User: A valine on one of the target's strands sits among several hydrophobic side chains of my 66-residue minibinder. The target is an rRNA methyltransferase from a Desulfurococcaceae archaeon.

Target: MVYYVGRVYRPSDDTWLLLDVLHERGPKGDLCIDLGAGSGILGIYALLNGFCKRVVFVDVMEDAVESARLNTVANKVHHVSVVALSDGVVGAGESVDIVIANPPYLPAQDPSRIDVTVEGGVEGYETVLNFIDFAREVLRRGGVLYLVYSSLSRPEVILAYLEDRGMRVSYSKYKRFFYETIYAVECVKT

Starting binder: MDLEKRYKLLAQILEAIGIEVEPDDEGDGYHLVFRASDDLSPEEKKEAMRAAFEALVAFFKALDEQ

Folding the sequences together gives this model.
């Protein structure tokens, strides 16, 4: 059961594509982070399927934090969960096994009024790059990032950035829609 | 120390370093929701959150060693 409070991003094709990748890859981690958690569905899925022993849910939106909190209780995983209202800064580098990241990635329709629930900046990739930096900092060597992004957000920039940061793409899937392709990737920190 | 008391101690430590922790009124004691205080500068917020996550990692590792 999943509850939504206010302006929380609801599951869509990007969420389902990332869940497919998690299911197919079957990762194992003791400590995981659901970054840009929204409702918390990705982190909760990872807990319920034994991919993660514990999850820290991170979002900048108060409605998202409240939704994730309610959903961890509804799914009886709250005893292995912590929810943080944060812009993604974490400490104790190289302590996390898995990061699951669903950043806002759409280009801004109005650069003066960014919709932080879905838009990742003027070009779209800006917040995606921040999520990559966050994952790089906190993942242990050999740890894994699961990331989703759009063809509308300069995927060539995102892929080059992953390589530059030592985040090797080890698995990928995509789904094509009318004016957009959604990509989901598994990246190993080298 | 029992698990509920451990969570309350963690919340006290977090508040001492500038992290606001939401009360878990009538909850089961495991809903730790936190954020860096708005009174902190951007650099102070980064340091407080770093310290908070360090404390959280240590806390979970201590629980798992049982």
């Amino acid at each position: 059961m999943v509850y939504y409070v206010g302006r929380v991003y609801r599951p869509s094709d990007d969420t389902w594509l990332l869940l497919d990748v998690l299911h197919e890859r079957g990762p194992k981690g003791d400590l995981c982070i659901d970054l840009g958690a929204g409702s918390g569905i990705l982190g909760i899925y990872a807990l319920l399927n034994g991919f993660c022993k514990r999850v820290v849910f991170v979002d900048v939106m108060e409605d998202a934090v409240e939704s994730a909190r309610l959903n961890t209780v509804a799914n009886k995983v709250h005893h292995v969960s912590v929810v943080a209202l944060s812009d993604g800064v974490v400490g104790a580098g190289e302590s996390v096994d898995i990061v699951i990241a669903n950043p806002p990635y759409l280009p801004a329709q109005d650069p003066s009024r960014i919709d932080v629930t879905v838009e990742g900046g003027v070009e779209g990739y800006e917040t995606v790059l921040n999520f990559i930096d966050f994952a790089r900092e906190v993942l242990r060597r050999g740890g894994v990032l699961y990331l989703v992004y759009s063809s509308l957000s300069r995927p060539e920039v995102i892929l080059a950035y992953l390589e530059d940061r030592g985040m090797r793409v080890s698995y990928s899937k995509y789904k094509r829609f009318f004016y957009e392709t959604i990509y989901a990737v598994e990246c190993v920190k080298t | 120390m029992d698990l509920e008391k451990r969570y309350k101690l963690l919340a006290q430590i977090l508040e001492a370093i500038g992290i606001e922790v939401e009360p878990d009124d009538e909850g089961d004691g495991y809903h730790l929701v936190f954020r860096a205080s708005d009174d902190l500068s951007p650099e102070e917020k980064k340091e407080a959150m770093r310290a908070a996550f360090e404390a959280l990692v240590a806390f979970f590792k201590a629980l798992d060693e049982q």

Reply: That is the target's Val82, beside the stretch of backbone that pairs with the binder's second strand. Every structure and outcome here is computed, with designs judged at the predicted interface rather than measured.

User: The binder's Tyr30 rests on the target's His78 and His79, and Arg50 forms a salt bridge with Glu137. I claim Y30W/R50Y binds better. Agree?

Reply: Disagree; it's predicted about equal, so the parent sequence stays. Trp30 only grazes the histidines, and Tyr50 trades the salt bridge for packing on the target's Gly91 and Ala92. Gains and losses may cancel.

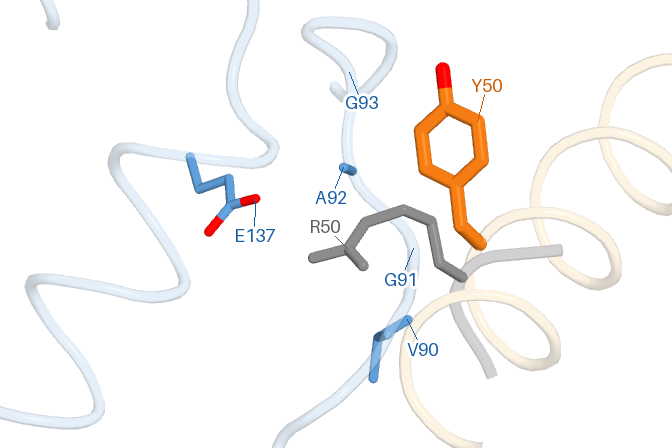
R50Y near the target's Gly91, Ala92 and Glu137, with the old side chain gray, the new one orange and target residues blue. In every panel, a dashed line is a polar contact in that particular model; a bond that most other predictions lack is treated as absent in the text.

User: Phe60, in the binder's second helix, touches the target's Leu31, Arg54 and Val82. Does F60Y improve binding?

Reply: Yes, greatly, by prediction, and it becomes the parent sequence. Tyr60 keeps Leu31 and Arg54 but leaves Val82, while the binder's Arg35 gains a salt bridge to the target's Glu62. The hydroxyl may suit the polar surroundings of Arg54.

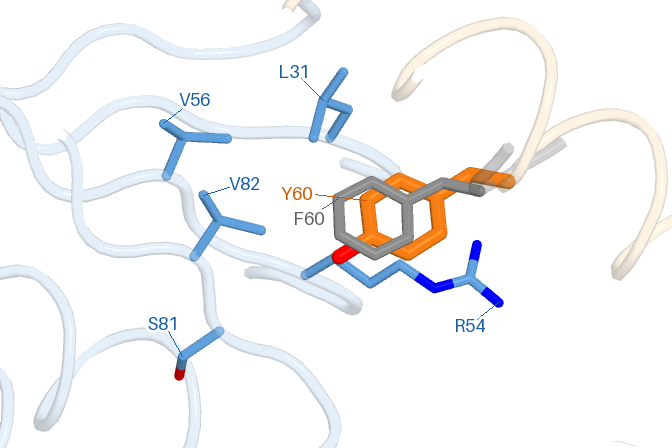
F60Y with the target's Leu31, Arg54 and Val82.

User: The binder's Gly29 has no steady contact, His31 touches the target's Arg69 and Val73, and Val57 meets Ser95. Is G29T/H31D/V57W predicted to be better?

Reply: No, predicted far worse. Thr29 brushes the target's His78, Asp31 pairs with Arg69, and Trp57 reaches Leu31, Val56, Val90 and Ala92. Tryptophan may crowd the helix, but no substitution is isolated.

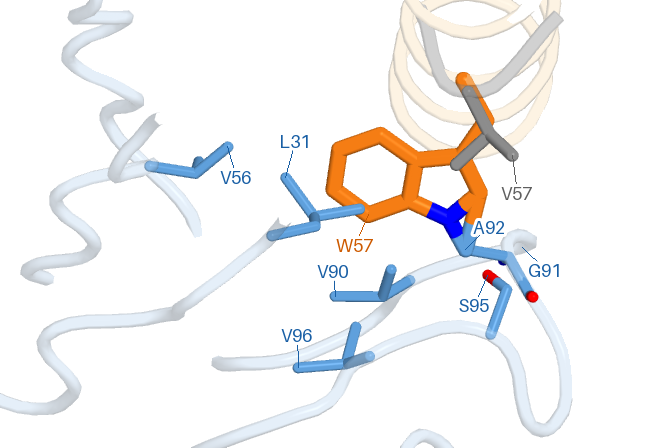
V57W among the target's Leu31, Val56, Val90 and Ala92.

User: The binder's Phe53 and Glu54 lie against the target's Val90 and Ala92, respectively. Would F53Q/E54Q disrupt binding?

Reply: Yes, severely, in the prediction. The binder has no reliable placement, so new contacts can't be read. Losing the hydrophobic ring is a plausible cause, though both positions change.

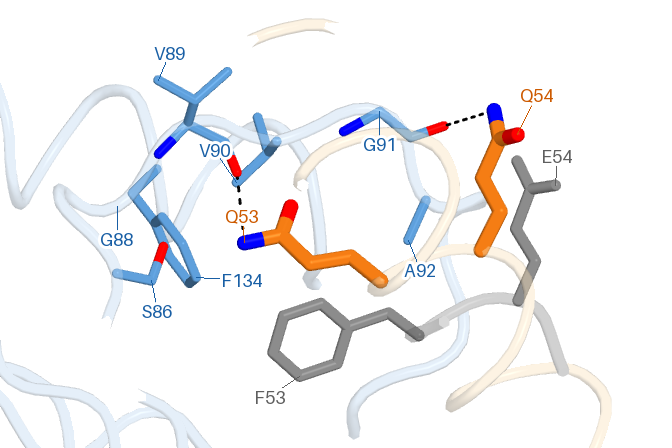
F53Q/E54Q near the target's Val90, Ala92 and Phe134.

User: The binder's Leu32 touches the target's Val82 and hydrogen-bonds to Val83, backbone to backbone. Before I order L32I, does it hurt?

Reply: Yes, predicted binding suffers. Ile32 keeps both contacts, but the binder's Met49 loses the target's Ser86. Branching near the backbone may subtly shift the packing.

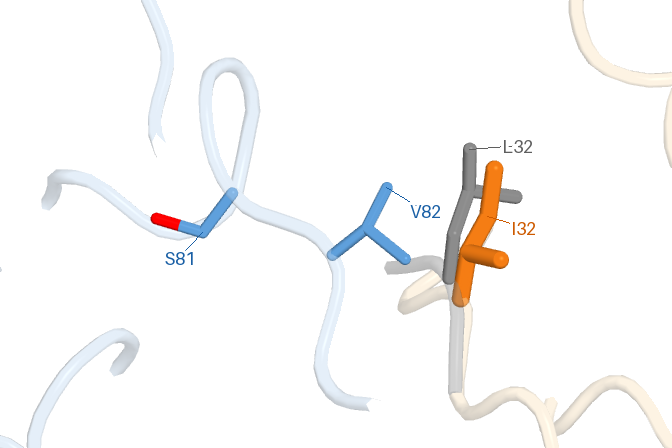
L32I beside the target's Ser81 and Val82.

User: The binder's Phe34 covers the target's Val82 and Ala84 and pairs with the backbone of Val83 and Leu85; Lys46 touches Val89. My claim is that F34I/K46H beats the parent sequence.

Reply: Agreed, it's predicted to bind better, and both substitutions carry forward. Ile34 preserves those contacts, while His46 keeps Val89 and adds a hydrogen bond to the target's Asp87. That bond or isoleucine's preference for strands could be responsible.

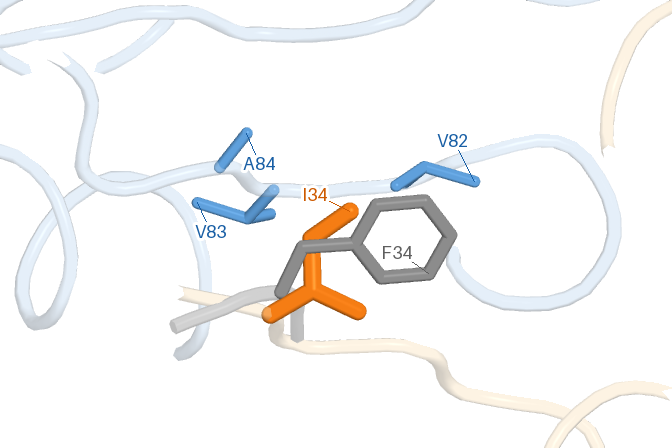
F34I against the target's Val82, Val83 and Ala84.

User: The binder's Leu56 also leans on the target's Val82. Does L56I improve binding?

Reply: No, it's predicted roughly neutral and isn't kept. Ile56 touches the same valine, suggesting either aliphatic shape serves.

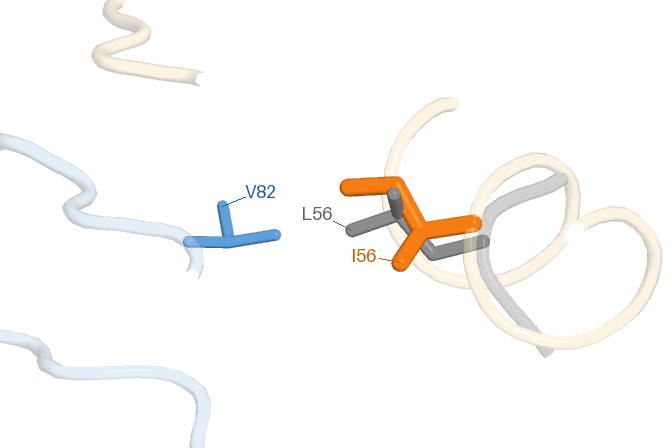
L56I beside the target's Val82.

User: With the binder's Leu32 on the target's Val82 and Val83, and Tyr60 on Leu31 and Arg54, is L32I/Y60W the better binder?

Reply: No, predicted worse. Trp60 adds the target's Val56 and Val82, while Ile32 keeps its backbone bond but loses Val82. The larger ring might displace it, although L32I alone was already unfavorable.

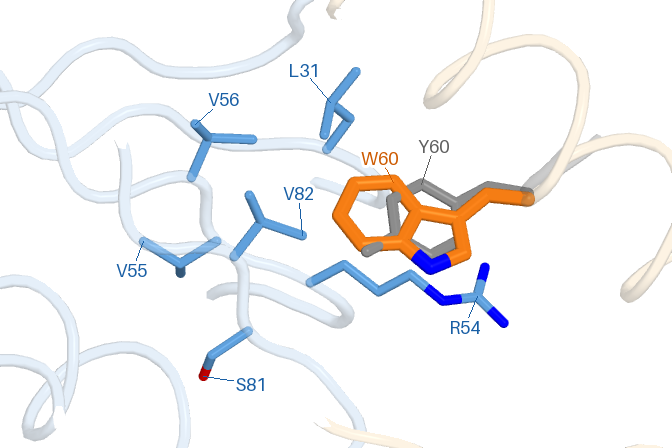
Y60W with the target's Leu31, Arg54, Val56 and Val82.

User: Glu15, in the binder's first helix, has no steady target contact. Would E15R disrupt binding?

Reply: Yes, modelled binding weakens. Arg15 finds no steady partner either, and the binder's Glu26 loses the target's Val73. The contacts offer no clear explanation.

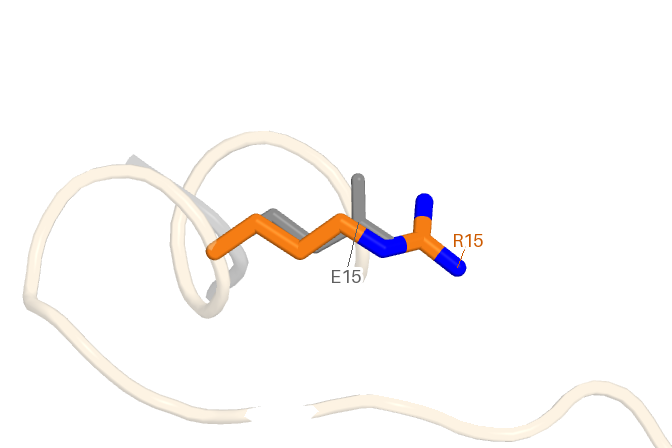
E15R, with no target residue close enough to draw.

User: The binder's His46 bonds to the target's Asp87 and touches Val89. If I order H46R, does it hurt?

Reply: No, it's predicted essentially neutral, and His46 stays. Arg46 keeps Val89 without the hydrogen bond, so that bond may be dispensable.

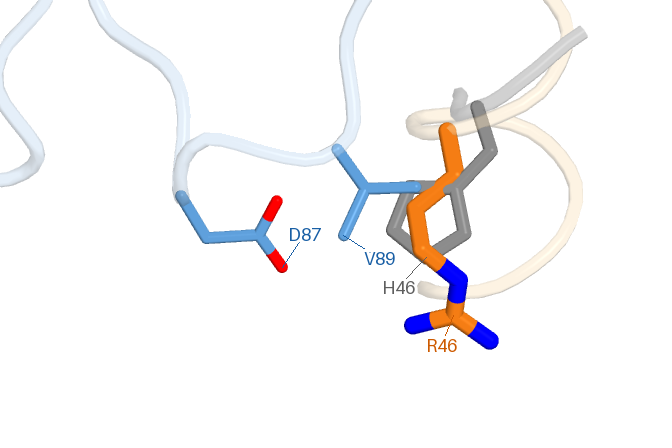
H46R near the target's Asp87 and Val89.

User: The binder's Tyr7 hydrogen-bonds to the backbone of the target's His79. I claim Y7S binds better.

Reply: Disagree; it's predicted far worse. Ser7 has no steady contact, and the binder's Tyr30, Val33 and Phe53 each lose one. Serine's hydroxyl probably cannot reach far enough.

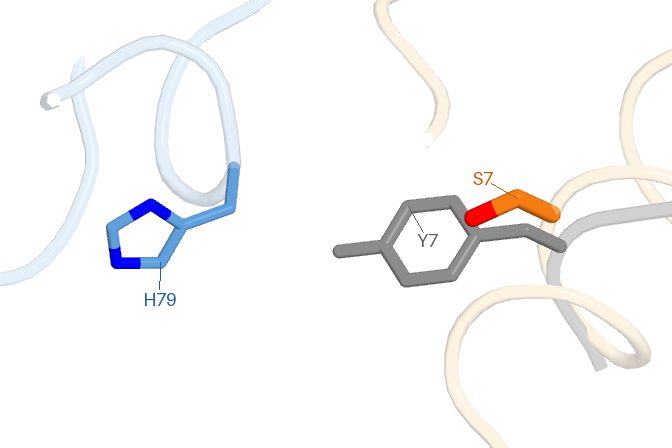
Y7S near the target's His79.

User: Back to the binder's Leu32, on the target's Val82 and Val83, and Tyr60, on Leu31 and Arg54. Does L32I/Y60F improve binding?

Reply: No, predicted binding is far worse. Phe60 adds the target's Val82, while Ile32 retains only its backbone bond. The drop exceeds that for L32I alone in an earlier parent sequence, consistent with the tyrosine hydroxyl mattering.

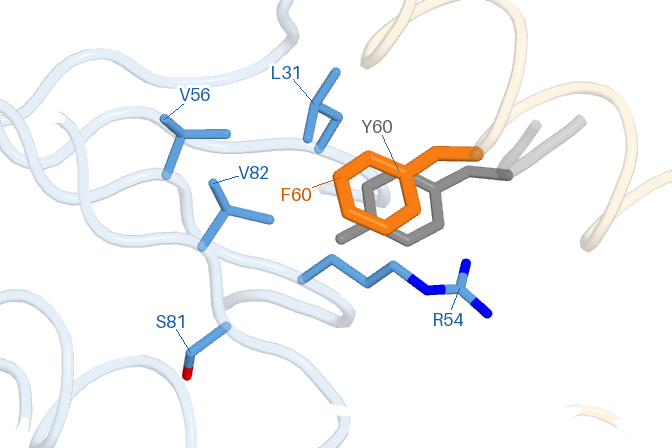
Y60F with the target's Leu31, Arg54 and Val82.

User: Is L32Y, replacing that same leucine on the target's Val82, predicted to be better?

Reply: No, predicted worse. Tyr32 keeps the backbone bond to the target's Val83 but loses Val82. The ring presumably fits less well than leucine.

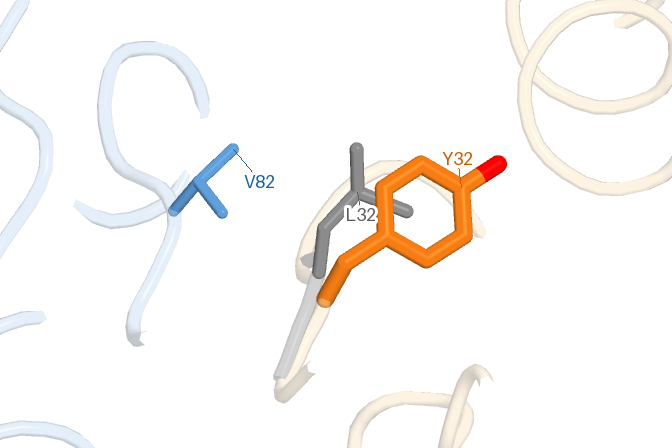
L32Y beside the target's Val82.

User: Would Y7A, at the tyrosine bonded to the target's His79, disrupt binding?

Reply: Yes, the predicted loss is large. Ala7 makes no steady contact. As with serine, a short side chain seems unable to replace tyrosine's reach or bulk.

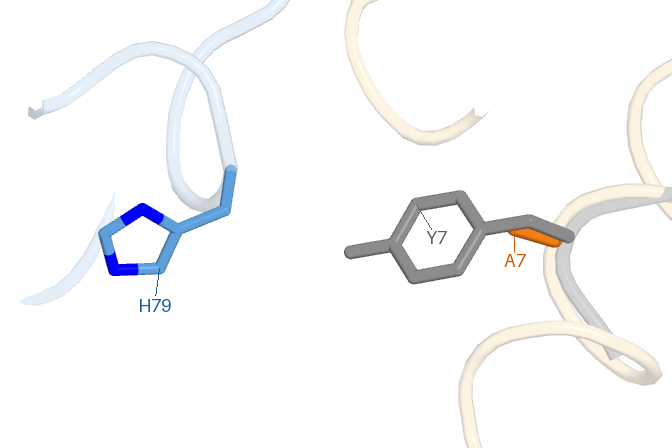
Y7A near the target's His79.

User: The binder's loop residue Glu26 touches the target's Val73, and Leu32 still meets Val82 and Val83. Before E26F/L32I goes on my order sheet, does it hurt?

Reply: Yes, computed binding suffers. Phe26 touches the target's Leu70 as well as Val73, and Ile32 keeps its contacts. The extra packing apparently doesn't offset L32I.

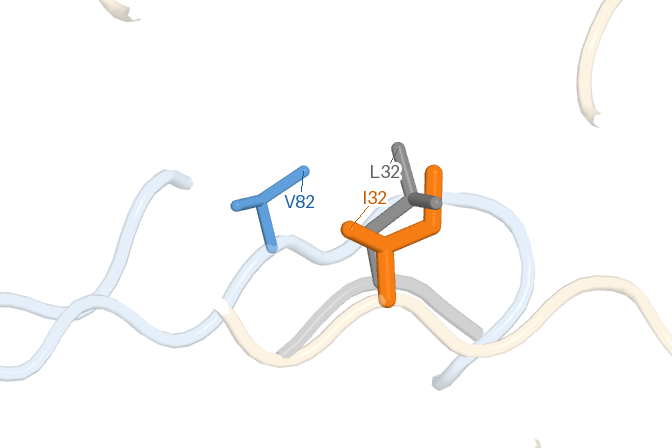
L32I against the target's Val82.

User: The binder's Leu32 meets the target's Val82 and Val83, Arg50 now touches Gly91, and Phe53 contacts Ile33, Val90, Ala92 and Val96. I claim L32I/R50G/F53I binds better.

Reply: Agreed, it's predicted better, and all three carry forward. Ile32 keeps its contacts, Gly50 only skims the target's loop, and Ile53 packs against the target's Ile33, Phe134 and Val138. The binder's His46 gains a backbone hydrogen bond to the target's Val90. Smaller side chains may let the helix settle closer, though no substitution can be credited alone.

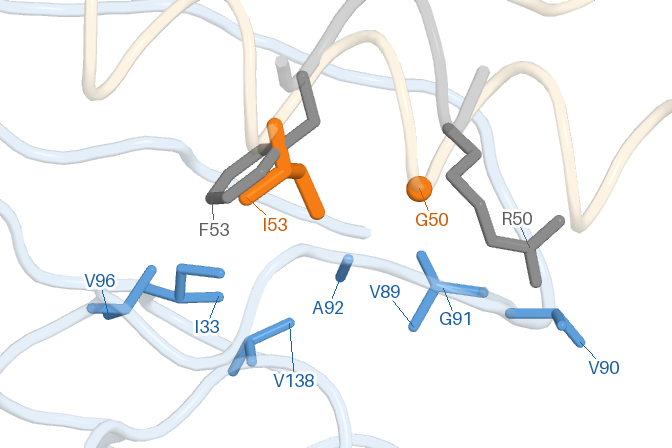
F53I/R50G with the target's Ile33, Val138 and loop from Val89 to Ala92.

User: Which design is best overall, and what does this target want?

Reply: The best is F60Y/F34I/K46H/L32I/R50G/F53I, predicted to bind far better than the start, with a confidently modelled interface.

Final binder: MDLEKRYKLLAQILEAIGIEVEPDDEGDGYHIVIRASDDLSPEEKHEAMGAAIEALVAFYKALDEQ

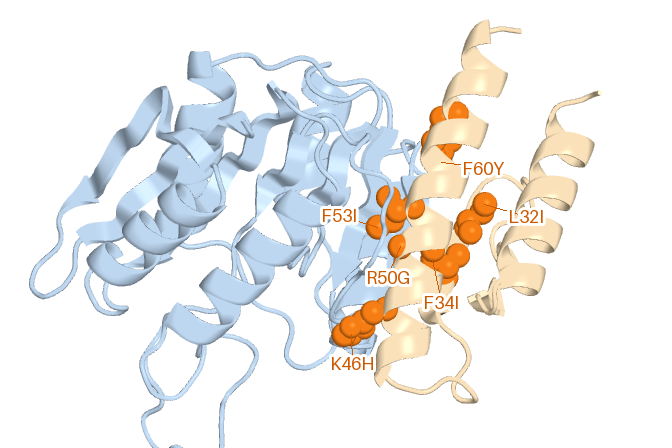
The final complex, with the target pale blue, the binder pale orange and side chains that differ from the start as orange spheres.

The predictions favor a binder strand paired with the target's Val83 and Leu85, with aliphatic side chains at binder positions 32, 34 and 56 around the target's Val82. Leucine is the better-supported choice at 32, since isoleucine advances only alongside R50G/F53I.

They also favor tyrosine at binder position 60, against the target's Leu31 and Arg54, and a hydrophobic residue at 53, with isoleucine there and glycine at 50 as a pair. Histidine or arginine serves at 46. At the edges, the binder's Arg35 pairs with the target's Glu62, and Asp64 with Lys53 and Arg54.

Keep the binder's Tyr7, even though its hydrogen bond isn't evident in the final model. The predictions argue against shortening it, or introducing Arg15, Tyr32 or paired glutamines at 53 and 54. Be wary of adding bulk just to touch more of the target, since the variants with Phe26, Trp57 or Trp60 all do so and are predicted to bind worse.